The target was a BRCT domain of DNA topoisomerase 2-binding protein 1-A from Xenopus laevis: IAEGAFSGWKVILNVDQTKEPGFKRLLQSGGAKVFAGHSSPLFKEASHLFADFSKLKPDEPRVNVAEAAAQGVNCLKPEYIADYLMKELPPPMNNYCL

The starting antibody Fv, numbered sequentially along its heavy (HC) and light (LC) chains, was: VH: QVQLVQSGAEVKKPGASVKVSCKGSGYTFEFTAYHWVRQAPGQRLEWIGEIFDIFGFEYYNQKFKGRVTLTVDISASTAYMELSSLRSEDTAVYYCARNPLKRFGRRRLDVWGQGTLVTVSS VL: DVVMTQSPLSLPVTPGEPASISCRSSQSLRNRYNRSSVNWYLQKPGQSPQLLIYGARTRDSGVPDRFSGSGSGTDFTLKISRVEAEDVGVYYCMQYNRRPVTFGQGTKVEIK

A model of the two together, with the target as the first chain:
Amino acid sequence: IAEGAFSGWKVILNVDQTKEPGFKRLLQSGGAKVFAGHSSPLFKEASHLFADFSKLKPDEPRVNVAEAAAQGVNCLKPEYIADYLMKELPPPMNNYCL
Amino acid sequence: QVQLVQSGAEVKKPGASVKVSCKGSGYTFEFTAYHWVRQAPGQRLEWIGEIFDIFGFEYYNQKFKGRVTLTVDISASTAYMELSSLRSEDTAVYYCARNPLKRFGRRRLDVWGQGTLVTVSS
Amino acid sequence: DVVMTQSPLSLPVTPGEPASISCRSSQSLRNRYNRSSVNWYLQKPGQSPQLLIYGARTRDSGVPDRFSGSGSGTDFTLKISRVEAEDVGVYYCMQYNRRPVTFGQGTKVEIK
């Protein structure tokens, strides 16, 4: 992977627990900071939030997307990460809004 | 050296299933998505699906009506394609191909396996 | 589904002469910066496909400079400036802008 593909990204994840470590490894290998957890104090620092509530257990906490977005966090579907890497140009974020 | 090595040819009866393996070497196996493509005799290449195992994303060509399952075993550096309810029309060479998860990843399906002939006959 | 249509389907050539293969998509493949998700492959006799051109115009590593790709939107072209005997086989275009990924019918290039 080209070093720095995610340079400057500060990422909150709320994805399938079994896949979260893979997300983290890939993002970190490209230079991103990945937060532990998804609590609301992180919204001030985060640049991106990736969530897929359809993959969470019923009792698993869900991040407050509206609050994060209100603080300027790019709140996106996780598919954005794959398309960001694979497409010739970064895809428009508004196609991936949560 | 980047390489994809597939399992050997298979002969199956209609209604059976086949599972084709695709072992990768020479690159970071987990940071790669895998595509499966087939070529029936005299026909064009036909995309079956892709798997982004690191994210848990799977995409299938609807033509196969849920008959295909793609999986990955990271510890064995191997991707698998299982096709069930085989018909004579499924006779084809089946290829795996890789899609590295790199910035500006326009080099999709850059390296292909050698192909696996699956023959379905009664 | 995006239909990719190649022309010609058969292309007999004399060694040393140029060759040109056309690929047309049924839908525009451009993004907002007029770039296109199209690759070209060569399948030599008895072999699996090998990547020649990606992103419509970029040669893959190790591909001779006699191969070039061009086009955008719906019309794409692969050119071979001087065909050599080792260039025989079937050439395919592939689009990966929309799922399912689709291929052209192939163009069989052979020495006449």

Every statement about binding traces back to a prediction, and the structures were likewise computed rather than measured.

HC I54T + LC R32V ranked far lower than the starting design, the initial parent. HC Ile54 had rested against target Gly22, and LC Arg32 had hydrogen-bonded to the backbone of target Pro90. The variant could not be placed reliably; either the more polar threonine or the loss of a hydrogen-bond donor may have been responsible.

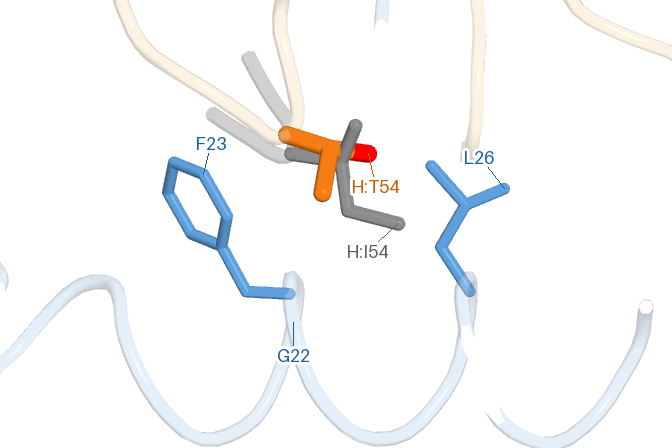
HC I54T is shown near Gly22, Phe23 and Leu26, with the old side chain gray, the new one orange and the target residues blue. Each close-up shows one of several predicted models, with close polar atoms joined by dashes; only those that persist from model to model count as bonds in the text.

HC F55Y + HC L101F was predicted to bind much more weakly and had no dependable pose. HC Phe55 had sat among target Phe23, Leu26, Ile81 and Ala82, a nonpolar helical patch that plausibly disfavors a hydroxyl. Enlarging HC Leu101 against target Met86 may also have contributed.

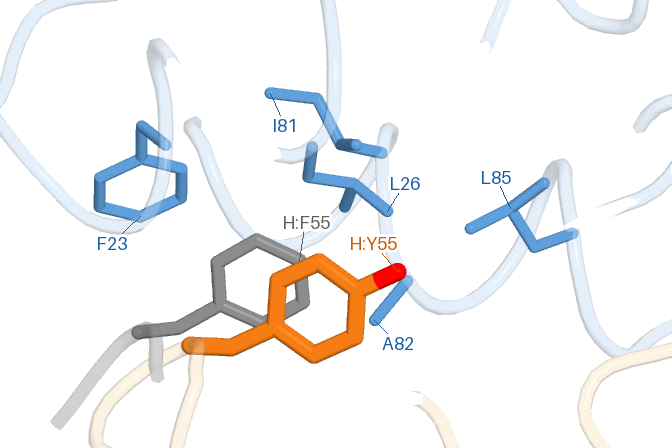
HC F55Y is shown with target Phe23, Leu26, Ile81 and Ala82.

HC G56E + HC F57I ranked lower. HC Gly56 had grazed target Lys19 and Lys55, and HC Phe57 had covered target Pro78 and Glu79. An acid could in principle pair with those lysines, but the model was too uncertain to show this.

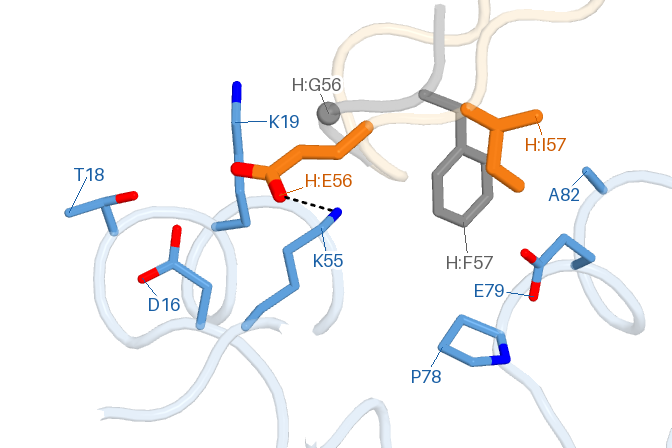
HC G56E + HC F57I appears beside target Lys19, Lys55, Pro78 and Glu79.

HC F55I + HC L101A left the ranking essentially unchanged and was not retained. HC Ile55 kept target Phe23, Ile81 and Ala82 but released Leu26, while HC Ala101 met target Leu85 instead of Met86. HC Phe57 lost target Pro78. Neighbors may have compensated, since HC Phe52 picked up target Leu26 and Leu85, and HC Ala33 reached target Met86.

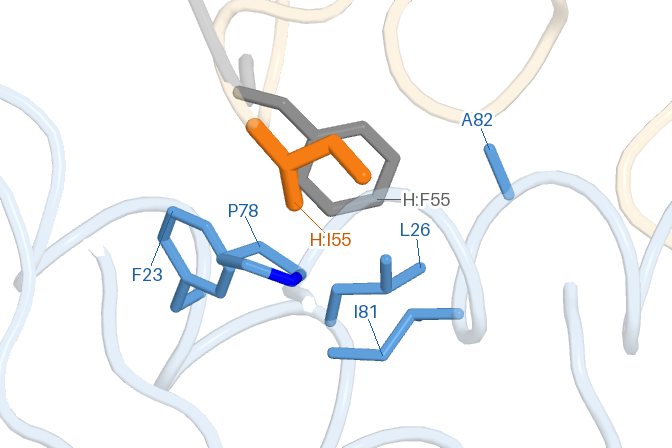
Target Phe23, Leu26, Ile81 and Ala82 are drawn around HC F55I.

With HC F31V + HC R103M, predicted binding was much weaker. HC Phe31 had contacted target Ile1, Leu26 and Ser29, while HC Arg103 had lain against target Ala5 and hydrogen-bonded to Tyr84. Valine offers less surface and methionine cannot donate that bond, although no reliable pose was available to support either explanation.

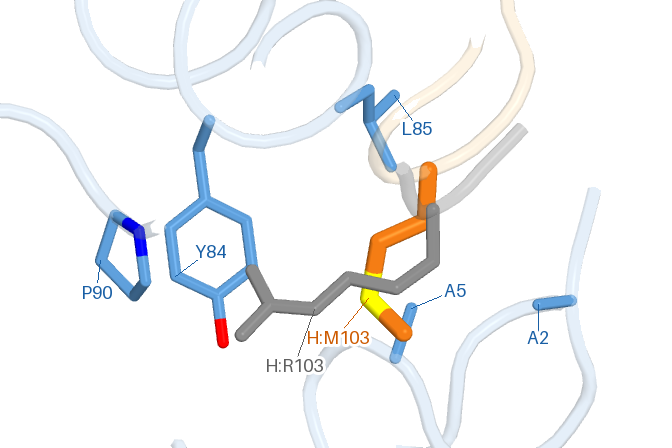
HC R103M is shown with target Ala5, Tyr84 and Leu85.

HC F57R + HC R103S ranked far lower, and its placement was unresolved. The edits removed both the ring against target Pro78 and Glu79 and the long side chain that reached target Tyr84, so their costs could not be separated.

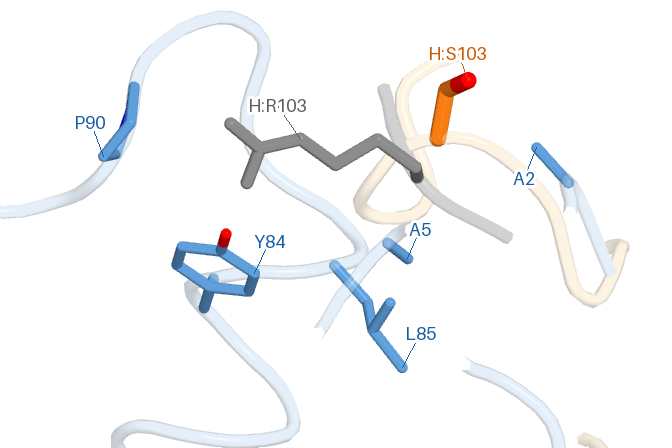
HC R103S is laid onto the parent's pose near target Ala5 and Tyr84.

HC F55Y + LC N31L was predicted to bind much more weakly, again without a settled pose. LC Asn31 had made no persistent target contact. Suspicion thus fell on the tyrosine hydroxyl in the patch around target Phe23, though that edit was never tested alone.

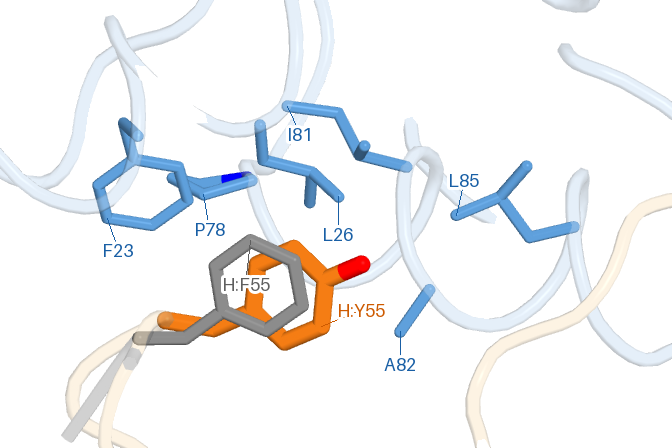
HC F55Y appears among target Phe23, Leu26, Pro78 and Ile81.

HC F57V + LC N31D ranked far below the parent. Valine would cover less of target Pro78 and Glu79 than the ring had, and aspartate added a charge to CDR-L1, but the new contacts could not be determined.

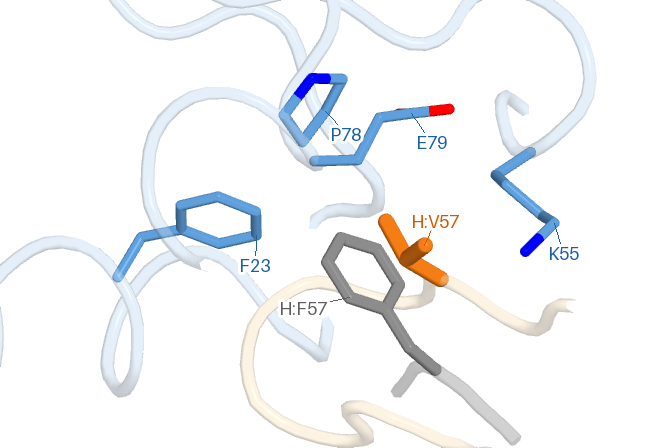
HC F57V is shown with target Phe23, Pro78 and Glu79.

HC T32N + LC R30L ranked higher and became the parent. Neither position held a stable target contact before or after. Elsewhere, HC Arg106 gained a main-chain hydrogen bond with the backbone of target Met86, suggesting an indirect effect on how the loops sat.

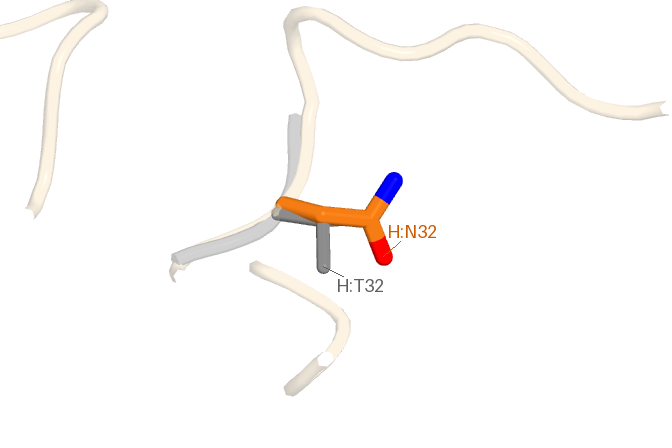
HC T32N is shown with no target residue near enough to draw.

For HC L101K + LC R35N, predicted binding was much weaker and the pose uncertain. HC Leu101 had lightly touched target Ile1, Leu26, Leu85 and Met86, nonpolar surroundings that probably suit lysine poorly. Asparagine also could not preserve the salt bridge from LC Arg35 to target Glu88.

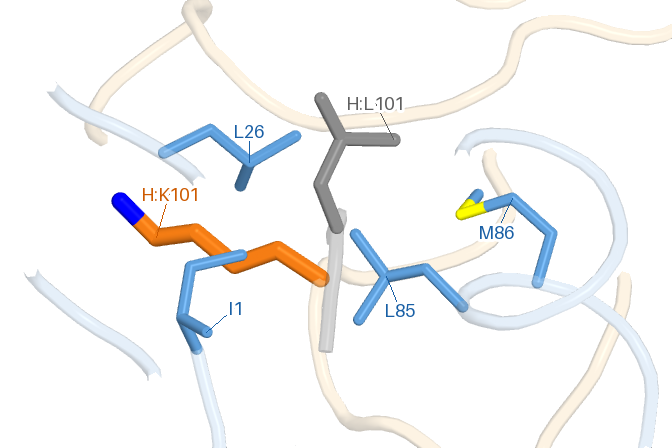
Target Ile1, Leu26, Leu85 and Met86 are drawn around HC L101K.

HC K102R + LC Y33N was predicted to bind more tightly and was carried forward. HC Lys102 had leaned on target Ile1, whereas arginine only brushed Leu85, and LC Asn33 kept little of the tyrosine's contact with target Leu89. The benefit may have arisen elsewhere: HC Leu101 settled against target Leu26 and LC Asn97 gained a backbone hydrogen bond to target Lys87, although HC Phe31 lost target Ile1.

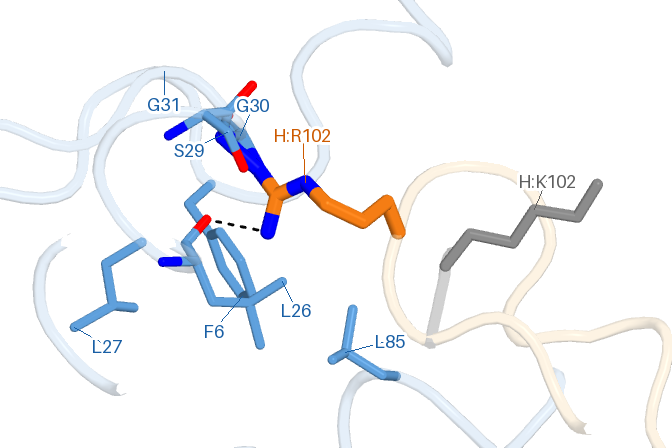
HC K102R is shown with target Phe6, Leu26, Ser29 and Leu85.

HC R103K + HC R108F ranked far lower. HC Arg103 had rested on target Glu3, which lysine only grazed. HC Phe108 reached target Met86, where arginine had made no lasting contact, but HC Phe52 lost that same methionine. The added ring may therefore have merely replaced an existing interaction.

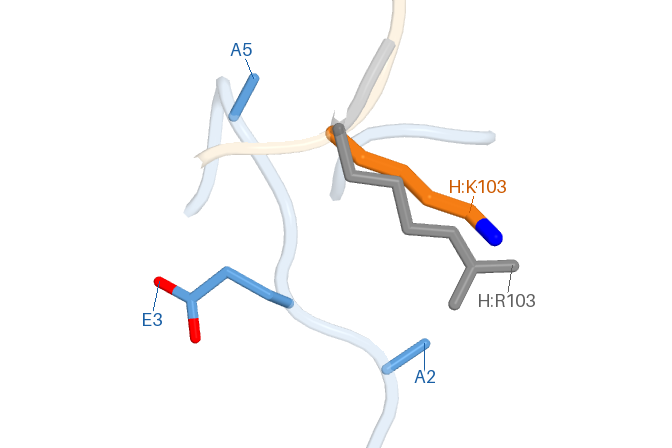
HC R103K appears beside target Ala2, Glu3 and Ala5.

HC F55I + LC N31E ranked far higher and became the parent. HC Ile55 retained only target Phe23 from the ring's patch, while LC Glu31 replaced simple packing on target Leu89 with a hydrogen bond to its backbone. HC His35 gained target Met86, HC Tyr59 gained target Ala82, and the backbones of HC Arg102 and target Ala5 became hydrogen-bonded. Against this, HC Phe52 lost target Met86, and HC Asp53 lost its salt bridge and hydrogen bond to target Lys19. HC F55I had earlier been part of a neutral variant, so the gain could reflect the glutamate, the retained HC Leu101 or the changed parent.

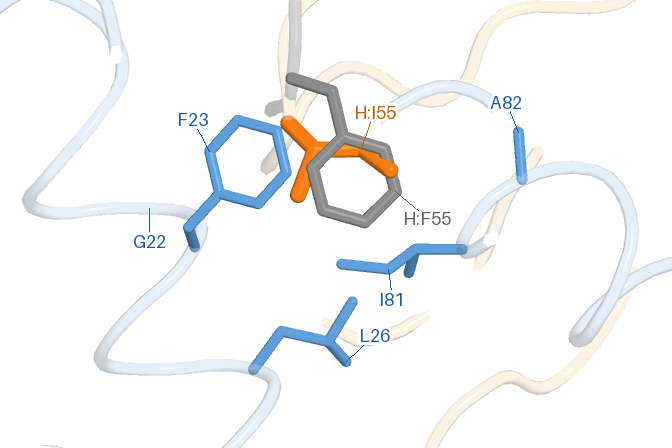
HC F55I is shown with target Gly22, Phe23, Leu26 and Ile81.

HC F57V + HC N99Q was predicted to bind more weakly. HC Val57 kept target Pro78 and Glu79 but not Phe23, which the ring had reached, while HC Gln99 skimmed target Leu85 and Met86 as asparagine had. HC Asp53 recovered target Lys19 and HC Ile55 gained target Ile81. These gains apparently did not offset the losses, which included the bond from HC Arg106 to the target Leu85 backbone and the salt bridge from LC Arg35 to target Glu88.

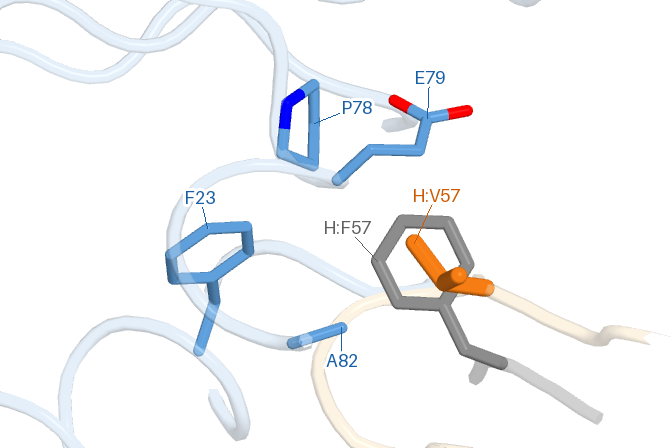
Target Phe23, Pro78, Glu79 and Ala82 are drawn around HC F57V.

HC L101A + LC N33D ranked far lower. HC Leu101 had spanned target Leu26 and Leu85, whereas alanine scarcely reached Ala2 and Leu85. LC Asp33 gained contact with target Leu89, but the binder shifted, separating HC Phe57 from target Phe23 and Pro78, and HC Tyr59 from target Ala82. The leucine may have helped seat this parent, although alanine had been tolerated in an earlier combination.

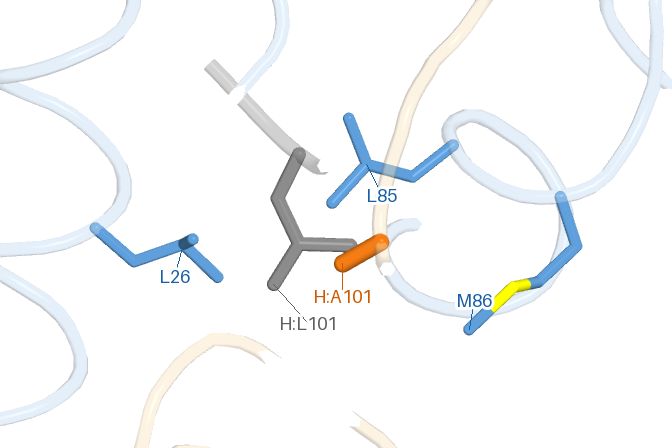
HC L101A is shown with target Leu26, Leu85 and Met86.

Much weaker binding was predicted for HC I54V + HC L101W. HC Val54 preserved the contacts with target Gly22 and Leu26. HC Trp101 kept the leucine's partners and added target Ala2, Ala5, Phe6, Ser29 and Gly30. However, the binder moved, and despite some gains elsewhere, HC His35, Phe57 and Tyr59 lost target Met86, Phe23 and Ala82, respectively. The bulky indole probably made its contacts at the expense of the wider fit.

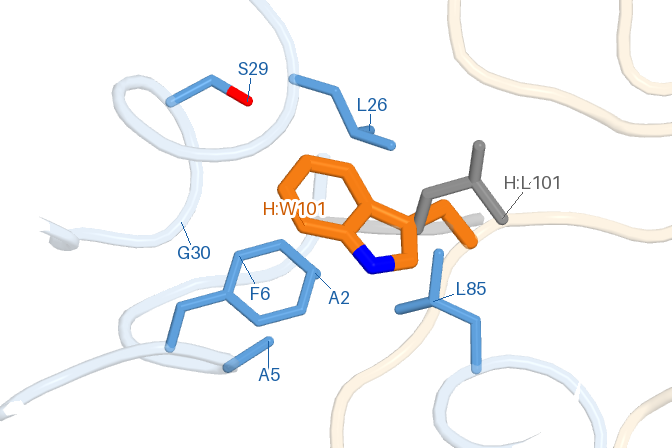
HC L101W appears among target Ala5, Phe6, Leu26, Ser29 and Leu85.

HC A33V + HC N99Q ranked far below the parent. HC Val33 pressed on target Met86, where alanine had lacked a steady contact, and HC Gln99 remained marginal. In the displaced pose, HC Phe52 also met target Met86 and HC Arg106 paired with target Glu88, but HC Phe31, His35 and Tyr59 lost target Arg25, Met86 and Ala82, respectively. Crowding around the methionine was a plausible cause.

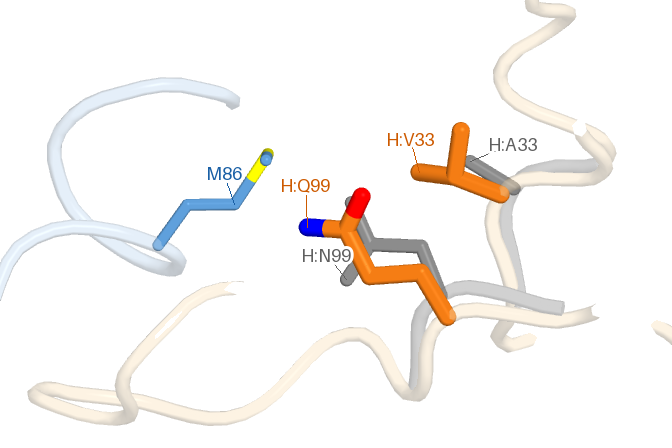
HC A33V + HC N99Q is shown at target Met86, with the parent laid onto the new pose.

The best design carried HC T32N + F55I + K102R and LC R30L + N31E + Y33N. It ranked far higher than the start and had a confidently modelled interface: VH: QVQLVQSGAEVKKPGASVKVSCKGSGYTFEFNAYHWVRQAPGQRLEWIGEIFDIIGFEYYNQKFKGRVTLTVDISASTAYMELSSLRSEDTAVYYCARNPLRRFGRRRLDVWGQGTLVTVSS VL: DVVMTQSPLSLPVTPGEPASISCRSSQSLLERNNRSSVNWYLQKPGQSPQLLIYGARTRDSGVPDRFSGSGSGTDFTLKISRVEAEDVGVYYCMQYNRRPVTFGQGTKVEIK

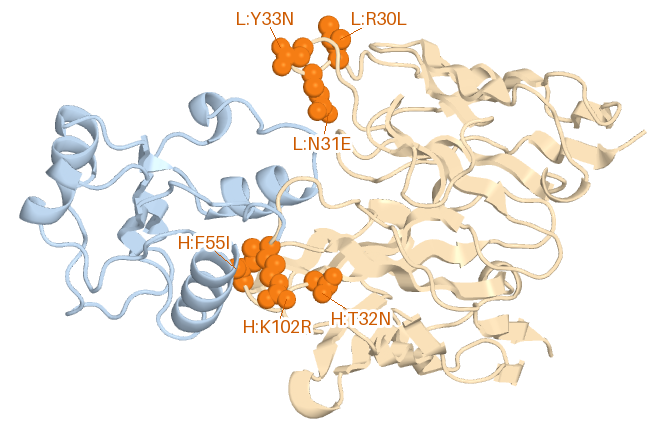
The whole final complex is shown with the target pale blue, the binder pale orange and the side chains that differ from the start as orange spheres.

Overall, the predictions favored nonpolar coverage of the target's helices. HC Phe31, Ile54 and Leu101 shared target Leu26, HC Ile55 and Phe57 covered target Phe23, and HC Phe52 and Tyr59 lay on target Ala82. Medium aliphatic side chains suited HC positions 55 and 101, and an aromatic ring appeared preferable at HC position 57. HC His35 rested on target Met86.

Around this core, the predictions favored charge pairing and hydrogen bonds to the target's backbone. HC Arg108 and LC Arg35 paired with target Glu88, HC Glu30 with target Arg25, and LC Arg99 with target Asp83. HC Arg106 and Arg108 and LC Glu31 and Ser37 bonded to the target main chain from Tyr84 to Leu89, while the CDR-H3 backbone engaged target Glu3 and Ala5.

With the caveat that all edits were tested in pairs, the predictions argued against tyrosine at HC position 55, charged or aromatic residues at HC position 101, replacing HC Phe57 or Arg103, and adding bulk near target Met86.